# Shaping a helical minibinder against a DUF302 domain

A protein surface that mixes charged side chains, small nonpolar residues and exposed backbone poses a problem of chemical matching. A binder must cover the nonpolar parts without crowding them, and it must compensate any polar group that it separates from water. The site considered here, on a DUF302 domain-containing protein from Actinomycetota, spreads such a mixture across helices, strands and a short loop. All structures and binding outcomes described below are computational estimates, and none has been measured.

Target sequence: MMETREIEANDIEANGTEANDKERAMTTPTEPIAIATKVTGTFDDVVTRTRAALAELGFGILTEIDMQATLKAKLDEDMEKYLILGACNPPLAHRAVSVDRQIGLLLPCNVVVREDTTTENSFFVEAMNPALMVQVSGEPGLESVAADAAVKLRAAVDSLI

Starting minibinder, 63 residues: GREEVKRRIREAKSVDEASNIIQQAYRDEKAALDAGDLDGLKEAVDFQTELAKLVFEVFYLNQ

The predicted pose of the binder on its target:
């Protein structure tokens, strides 16, 4: 952990936004955060088709978070359909961890299926863009695995339309 | 069957070999489904996910 983080926070409060510009540029993505599409159907059908598309490209779902159900159960709060799928392609994950042990902070690749609240029977399917692994880590050794993952995630997401 | 697929994954010498076994097993199960059989597709996907978890047990948790 860098001690300068505390100093920079104080500087930000005192100096406004100029001291932040270089730090934001280093952490701001130059690529989209998501590889995404919109899919029509029932929620259950869209989720099944999404899982099948990911499976076709070698991604298994290791984790699943139903945000709508969790918010209702834990906070008695209502929200739209929102499901987080932790998709993992084991050879790609193995390569990424072999290059950088810390990369597990960004794994598995989350894929979100969430309701478009402006359009009935319409859902966003949004896969985390693997280029973010390179941008966030600054590790050029991750470029090839990120590119391979992105090609596969794009193919999976595009197959839904 | 499915137990033979799991045994082959446990004996695989690399993550790539194990992933190929998963992909073949998934495509075989998918090919046996009638078009539009979403319930059957869900079952095949559930098995593929089970196999992906097994690969992590073999190569990350037990190695």
């Amino acid at each position: 952990m860098m001690e300068t983080r505390e100093i920079e926070a104080n500087d930000i409060e005192a100096n406004g936004t100029e001291a932040n510009d270089k730090e934001r540029a280093m952490t701001t993505p130059t690529e989209p955060i998501a590889i995404a599409t919109k899919v029509t159907g029932t929620f259950d059908d869209v989720v099944t088709r999404t899982r099948a598309a990911l499976a076709e490209l070698g991604f298994g779902i290791l984790t699943e978070i139903d945000m709508q159900a969790t918010l209702k159960a834990k906070l008695d709060e209502d929200m739209e359909k929102y499901l987080i799928l932790g998709a993992c392609n084991p050879p790609l994950a193995h390569r990424a961890v072999s290059v950088d042990r810390q990369i597990g902070l960004l794994l598995p690749c989350n894929v979100v299926v969430r309701e478009d609240t402006t359009t009935e029977n319409s859902f966003f399917v949004e896969a985390m863009n693997p280029a973010l692994m390179v941008q966030v880590s600054g590790e050029p050794g991750l470029e090839s695995v990120a590119a391979d993952a992105a090609v596969k995630l794009r193919a999976a997401v595009d197959s839904l339309i | 069957g499915r137990e033979e697929v799991k045994r082959r994954i446990r004996e695989a010498k690399s993550v790539d070999e194990a992933s190929n076994i998963i992909q073949q097993a998934y495509r075989d199960e998918k090919a046996a489904l009638d078009a539009g059989d979403l319930d059957g597709l869900k079952e095949a996907v559930d098995f593929q996910t089970e196999l992906a978890k097994l690969v992590f047990e073999v190569f990350y948790l037990n190695q």

In each round, a script mutates the parent, meaning the best design so far. Target residues are always identified as such, and all others belong to the binder.

## The two helical patches

The binder meets the target through its second and third helices, reaching from the helix that carries target R51 and A52 to the patch around target P90 and H94.

Round 1 introduces S19N/L41Y/Y60H, and the variant is less likely to bind, by the model. In the parent, S19 of helix 2 rests against target P91, while in helix 3, L41 covers target A52 and Y60 hydrogen bonds to target H94. The variant cannot be placed reliably on the target, so the loss cannot be traced to any one contact.

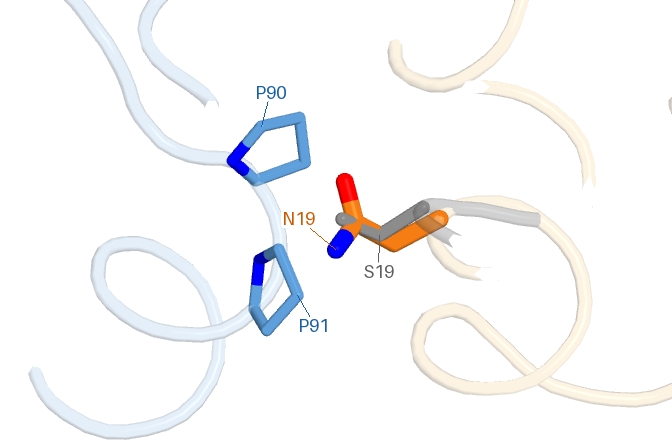
S19N beside target P90 and P91, with the old side chain in gray, the new one in orange and target residues in blue. In every panel, a dashed line is a polar contact in that particular model; the text follows the consensus of the predictions, so the two can differ.

Round 2 makes V45Q in helix 3, and predicted affinity is far lower. The valine lies against target R51 and A52, whereas the glutamine variant has no dependable modelled arrangement. A longer, polar side chain probably fits poorly where a compact hydrocarbon lets the helices approach closely.

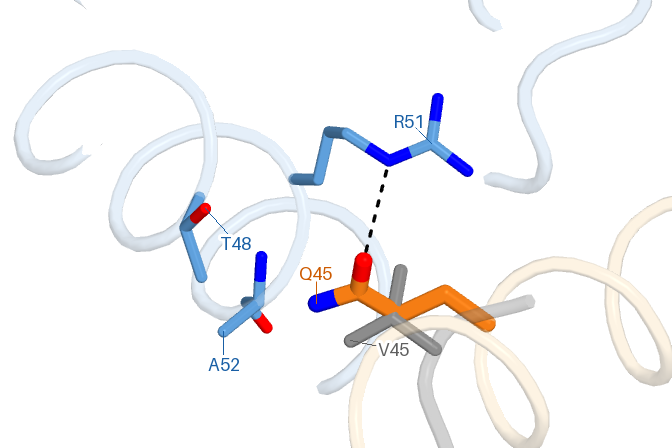
V45Q with target T48, R51 and A52.

In round 3, Y60I, near the end of helix 3, comes out ahead in the prediction. Tyrosine hydrogen bonds to the backbone and side chain of target H94. Isoleucine gives up those bonds but keeps touching that residue and also meets target P90 and A93, which suggests that nonpolar fit is worth more here than the hydroxyl. The Y60I design becomes the parent.

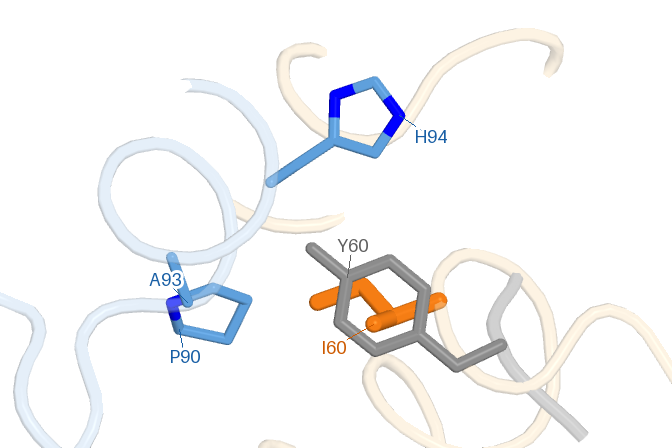
Y60I with target P90, A93 and H94.

## The strand edge and its surroundings

Round 4 combines A35G/T49D/I60Y and falls far behind in the prediction. Loop position 35 has no lasting target contact in either form. In helix 3, D49 turns the threonine's hydrogen bond with target R51 into a salt bridge and keeps its hold on target I61. Restoring Y60 forfeits packing against target P90 and A93, and Q23 and Q48 lose their bonds to the target backbone. Undoing round 3 plausibly contributes, although this variant cannot apportion the loss.

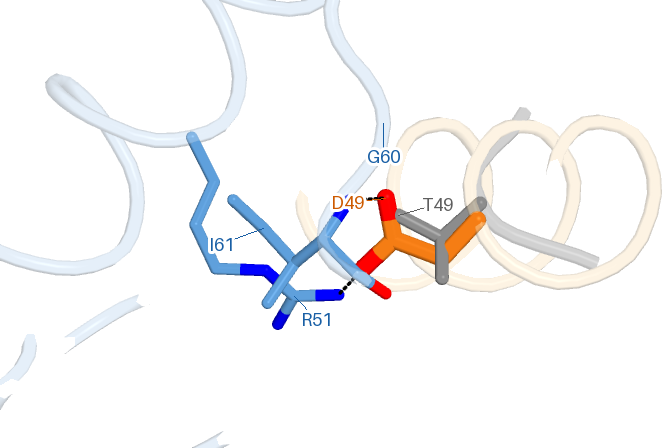
T49D with target R51, G60 and I61.

Round 5 places K42R/F56R/F59Y along helix 3, and predicted affinity is lower. R42 hydrogen bonds to target T48, where lysine simply packs, and Y59 loses a marginal contact with target H94. R56 still reaches target L62 but no longer target C88. A charge may be unwelcome on this nonpolar strand surface, though F56R is not tested alone.

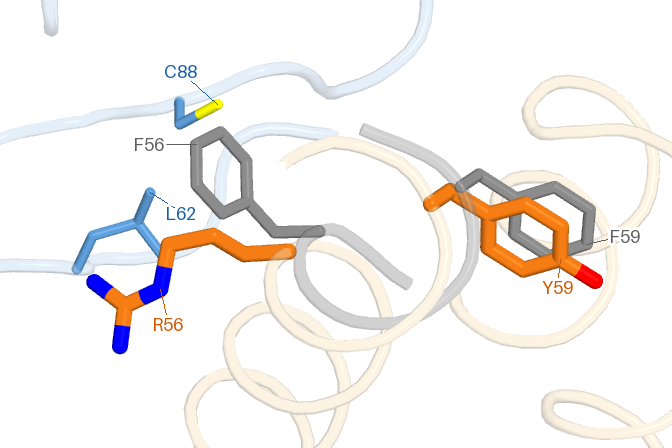
F56R and F59Y with target L62 and C88.

With D16L in helix 2, the round 6 design is less likely to bind, by the model. Leucine settles against target P91, which the aspartate only grazes. However, T49 loses its bond to the backbone of target I61, and K42 comes near the similarly charged target R51. These distant costs may outweigh the added packing.

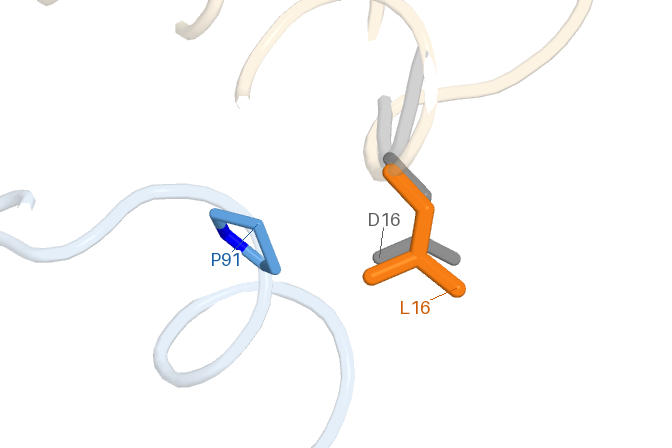
D16L beside target P91.

Round 7 tests T49D alone, and predicted affinity is essentially unchanged. The aspartate again pairs with target R51 and retains the backbone bond to target I61, but K42 now lies near that same arginine, perhaps offsetting the attraction. The parent keeps T49. This result also indicates that T49D by itself does not account for the large loss in round 4.

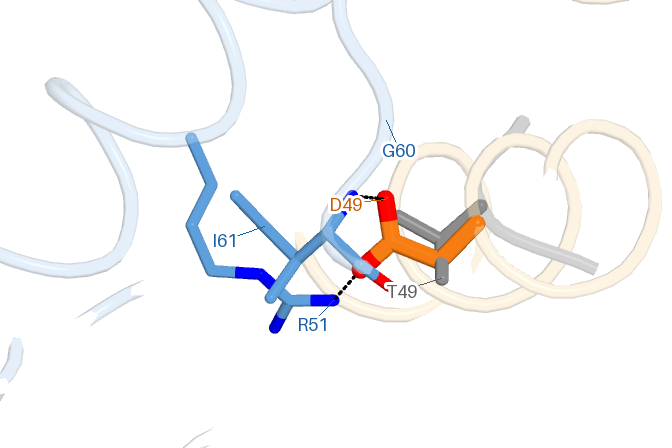
The single mutation T49D with target R51, G60 and I61.

## The central helix and adjoining loop

Round 8 applies L41F/V45R/F56V to helix 3, leaving a design far less likely to bind, by the model. In the parent, L41 meets target T48 and A52, V45 meets target R51 and A52, and F56 covers target L62 and C88. No trustworthy complex emerges for the variant. Crowding at 41, repulsion between R45 and target R51, and reduced coverage at 56 are all possible causes.

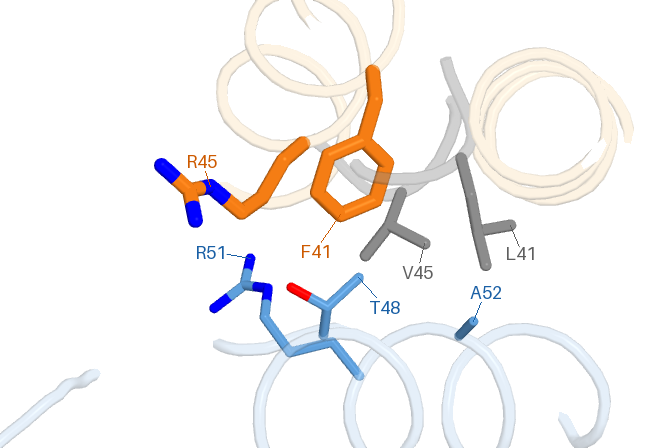
V45R and L41F with target T48, R51 and A52.

In round 9, L41S lowers predicted affinity. Serine does not sustain the leucine's contacts with target T48 and A52. Elsewhere, Y26 and Q48 lose hydrogen bonds to the target backbone, and I60 parts from target P90. The leucine therefore seems to help seat the binder as a whole, beyond covering its own patch.

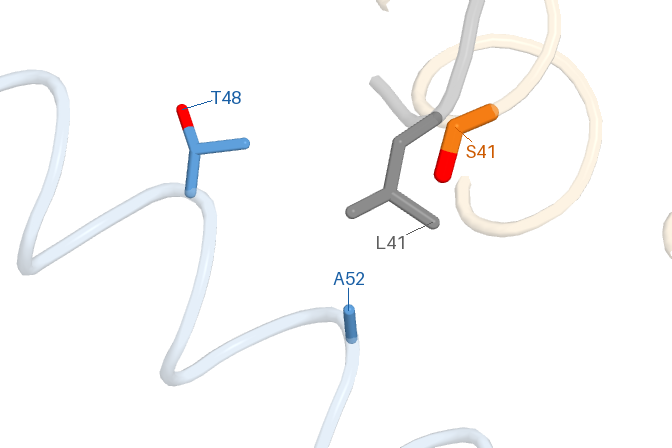
L41S with target T48 and A52.

Round 10 brings together E29P/A52F/I60Y, and the design comes out far behind in the prediction. In the parent, E29 of helix 2 has no stable target partner, binder A52 of helix 3 just brushes target G60 and P90, and I60 lies on the patch around target H94. The variant's placement is too uncertain to interpret. Proline could disrupt the helix, phenylalanine could fit poorly against the target backbone, and tyrosine reverses an earlier gain.

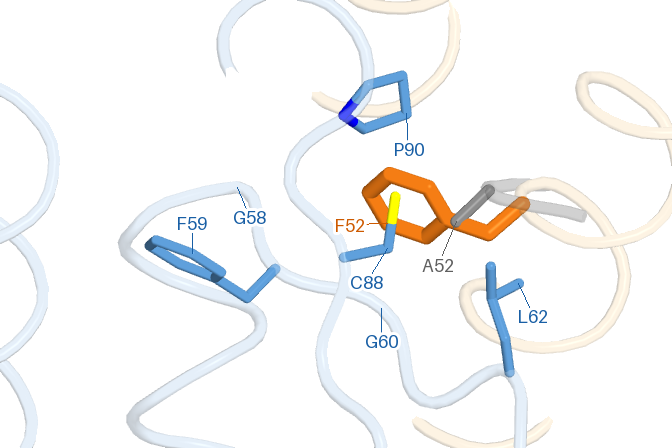
Binder A52F with target G58, F59, G60, L62, C88 and P90.

For Q23V/K42L/Q48S in round 11, predicted affinity is much lower. Q23 in helix 2 and Q48 in helix 3 hydrogen bond to the backbone of target E56 and F59, respectively, whereas their replacements only skim the surface. L42 preserves the contact with target T48, but V15, L41 and F56 each lose some packing. Long polar side chains may be needed to reach this backbone, although neither glutamine is tested separately.

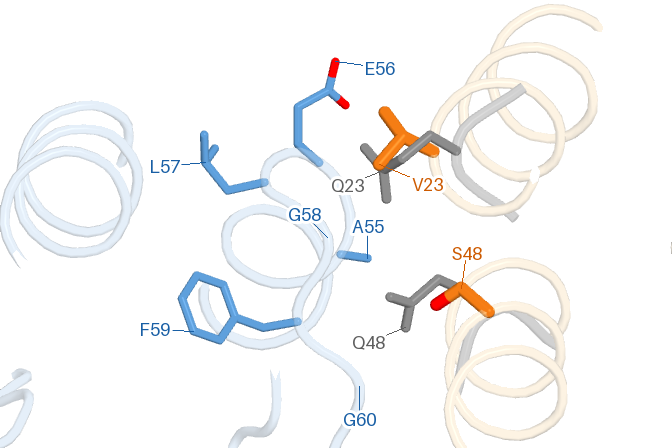
Q23V and Q48S with the target segment from A55 to G60.

Round 12 makes R27G in helix 2, which finishes about level with the parent in the prediction and is not retained. The arginine's salt bridge and backbone hydrogen bond with target E56 disappear, while Q23 gains a bond to the backbone of target A55. The arginine appears dispensable, possibly because K30 also pairs with target E56.

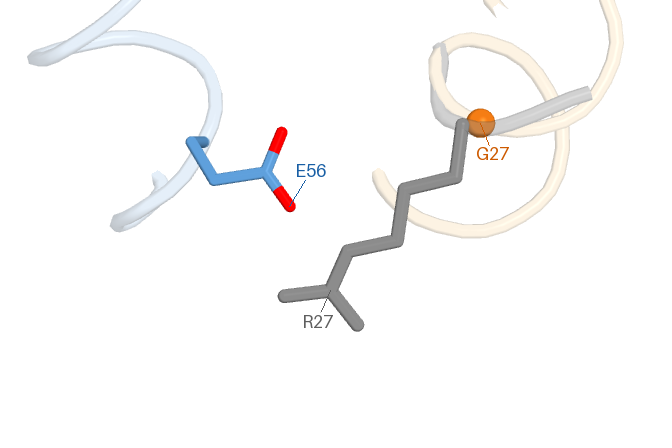
R27G beside target E56.

## Around target P90 and the end of helix 3

In round 13, V55L in helix 3 makes binding less likely, by the model. Both side chains touch target P90, but with leucine present, I60 loses its own contact there, and Y26 and T49 lose bonds to the target backbone. The extra bulk may hold the binder slightly out of register, even though the chemistry is conserved.

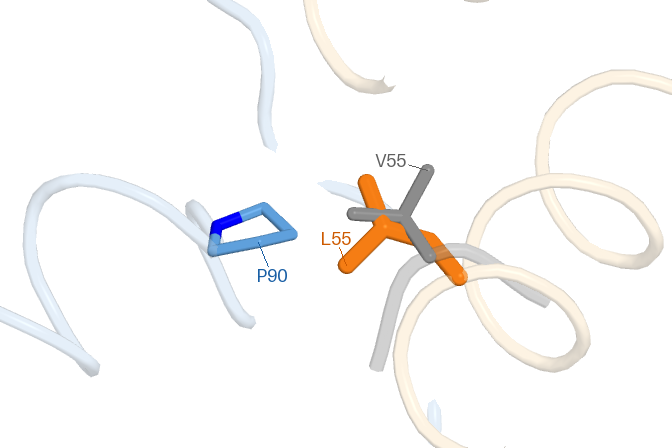
V55L beside target P90.

Round 14 introduces A32L/T49D/A52H, and predicted affinity is higher. Position 32 in helix 2 makes no persistent target contact before or after. D49 forms its salt bridge with target R51, keeps its bond to target I61 and adds packing against target G60. Where alanine scarcely reaches the surface, H52 hydrogen bonds to the backbone of target G58 and G60 and lies against target F59, G60 and P90.

Histidine offers a flat ring with polar nitrogens, which could suit exposed backbone better than the phenylalanine of round 10. Still, A52H is not isolated, and T49D, although neutral alone, may act differently in combination. The gain comes despite V15 leaving target P91, I60 leaving target P90 and K42 approaching target R51. All three mutations pass into the new parent.

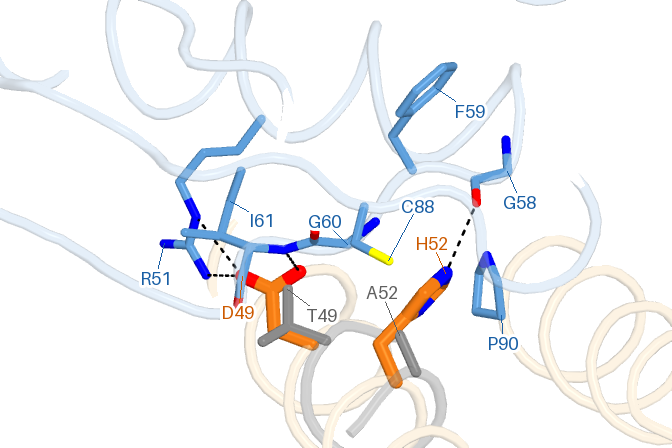
A52H and T49D with target R51, G58 to I61, C88 and P90.

Round 15 tries L61Y at the end of helix 3, with no appreciable change in predicted affinity. Neither side chain engages the target, and the loss of K30 packing against target E56 has little apparent effect. The parent retains L61.

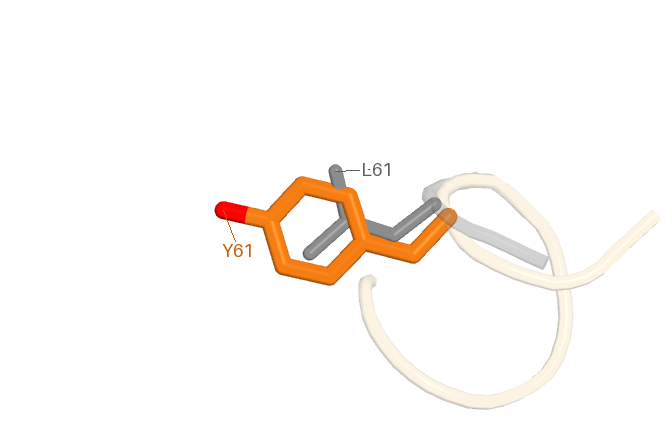
L61Y, with no target residue near enough to be drawn.

## The flanks of the interface

In round 16, D16T/K30R/L41A comes out far behind in the prediction. Position 16 stays at the fringe of target P91. R30 in helix 2 keeps the positive charge but loses the lysine's salt bridge and packing with target E56, while A41 leaves target A52 and hardly reaches target T48. Shortening residue 41 echoes round 9, but its share of this loss is unknown.

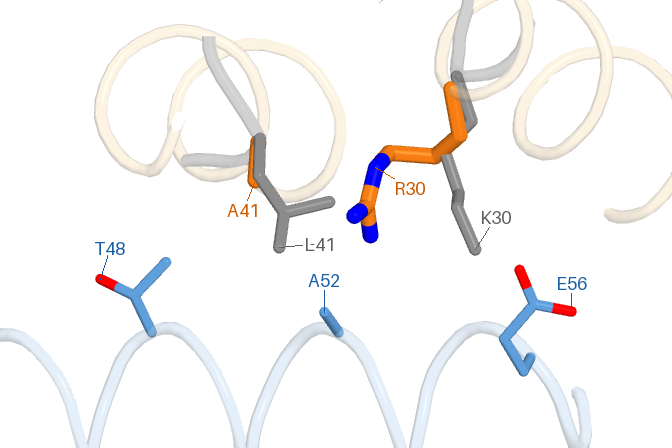
L41A and K30R with target T48, A52 and E56.

Round 17 combines V15L/L38K/V55Y, and the result is far less likely to bind, by the model. L15 in helix 2 keeps contact with target H94 but loses target P90, which Y55 still touches. In helix 3, K38 forms no salt bridge with target D45 and gives up most of the leucine's contact there. Enlarging the valines may disturb the fit, consistent with round 13, but the effects cannot be separated.

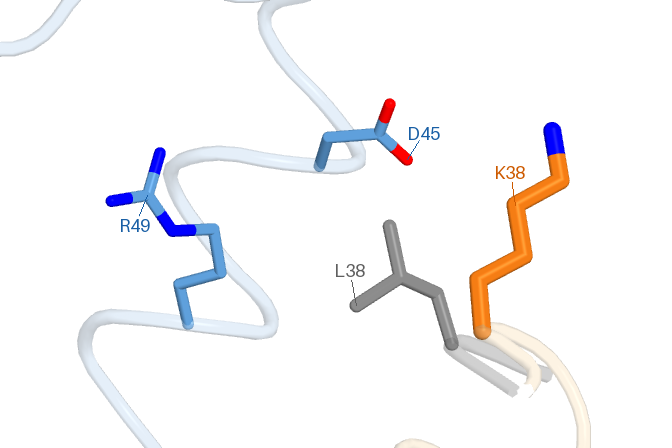
L38K with target D45 and R49.

F47Y, in round 18, leaves predicted affinity about where it was and is not carried forward. This helix 3 position has no regular contact with the target, with or without the hydroxyl. Elsewhere, V15 regains target P91 and K30 loses packing against target E56, to no clear net effect.

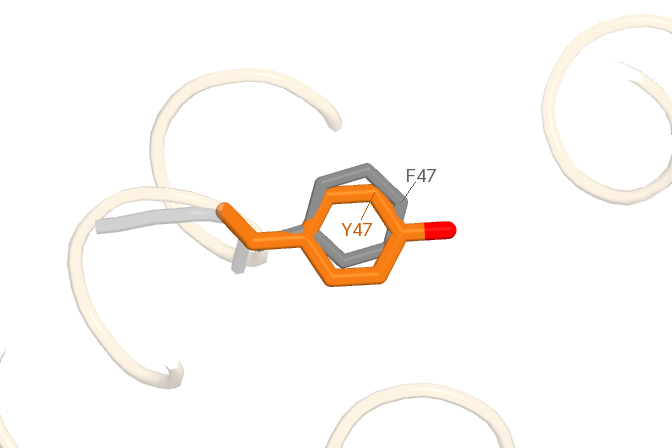
F47Y, with no target residue within drawing range.

Round 19 makes Y26R/L38E/K53G, and predicted affinity drops sharply. R26 in helix 2 still touches target E56 but lacks the tyrosine's backbone bond to target A52 and its packing against target A55. E38 disengages from target D45, perhaps through charge repulsion, and G53 retains little contact with target L62. The binder shifts on the surface, and Q23 and K30 lose their bonds to target E56, so the disruption extends beyond the mutated positions.

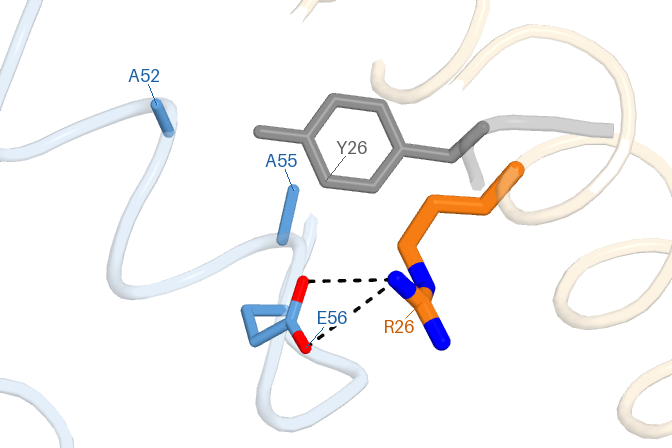
Y26R with target A52, A55 and E56.

## The interface as a whole

The best design is the parent established in round 14, which carries A32L/T49D/A52H/Y60I relative to the start. Its predicted affinity is far higher than that of the starting design, and its interface is modelled with confidence.

Final sequence: GREEVKRRIREAKSVDEASNIIQQAYRDEKALLDAGDLDGLKEAVDFQDELHKLVFEVFILNQ

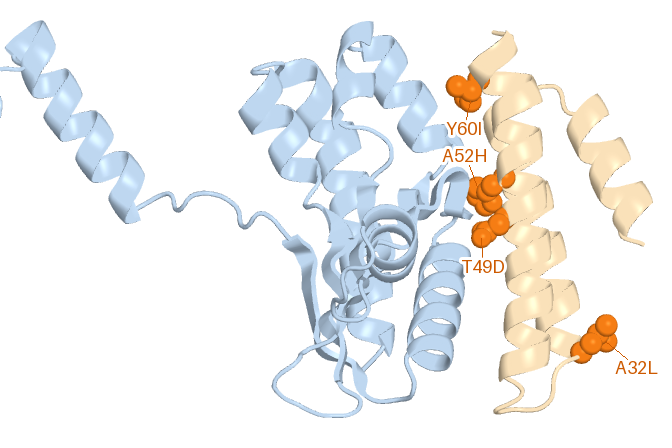
The final complex, with the target in pale blue, the binder in pale orange and side chains that differ from the start as orange spheres.

The predictions favor a binder with closely sized nonpolar side chains along helix 3. Single mutations give the clearest support: leucine at 41 and valine at 45 against the helix bearing target A52, valine at 55 against target P90, and isoleucine at 60 beside target H94. V15, L38 and F56 extend this packing, although their evidence comes from combined mutations.

Between the helical patches, the favored design offers side chains that hydrogen bond to exposed target backbone: Q23, Y26, D49 and H52. Charge pairs flank these bonds, with D46 and D49 facing target R51 and K30 facing target E56. The histidine and aspartate are favored only as part of a set that includes L32, while the substitutions tried at 27, 47 and 61 matter little.

The predictions argue against a small polar residue at 41, a longer polar one at 45, added bulk at 55, leucine at 16 and a return to tyrosine at 60. They also give no automatic reward for a new salt bridge or hydrophobic contact. What they favor is snug nonpolar packing on both helical patches, joined by polar side chains that reach the target backbone in between.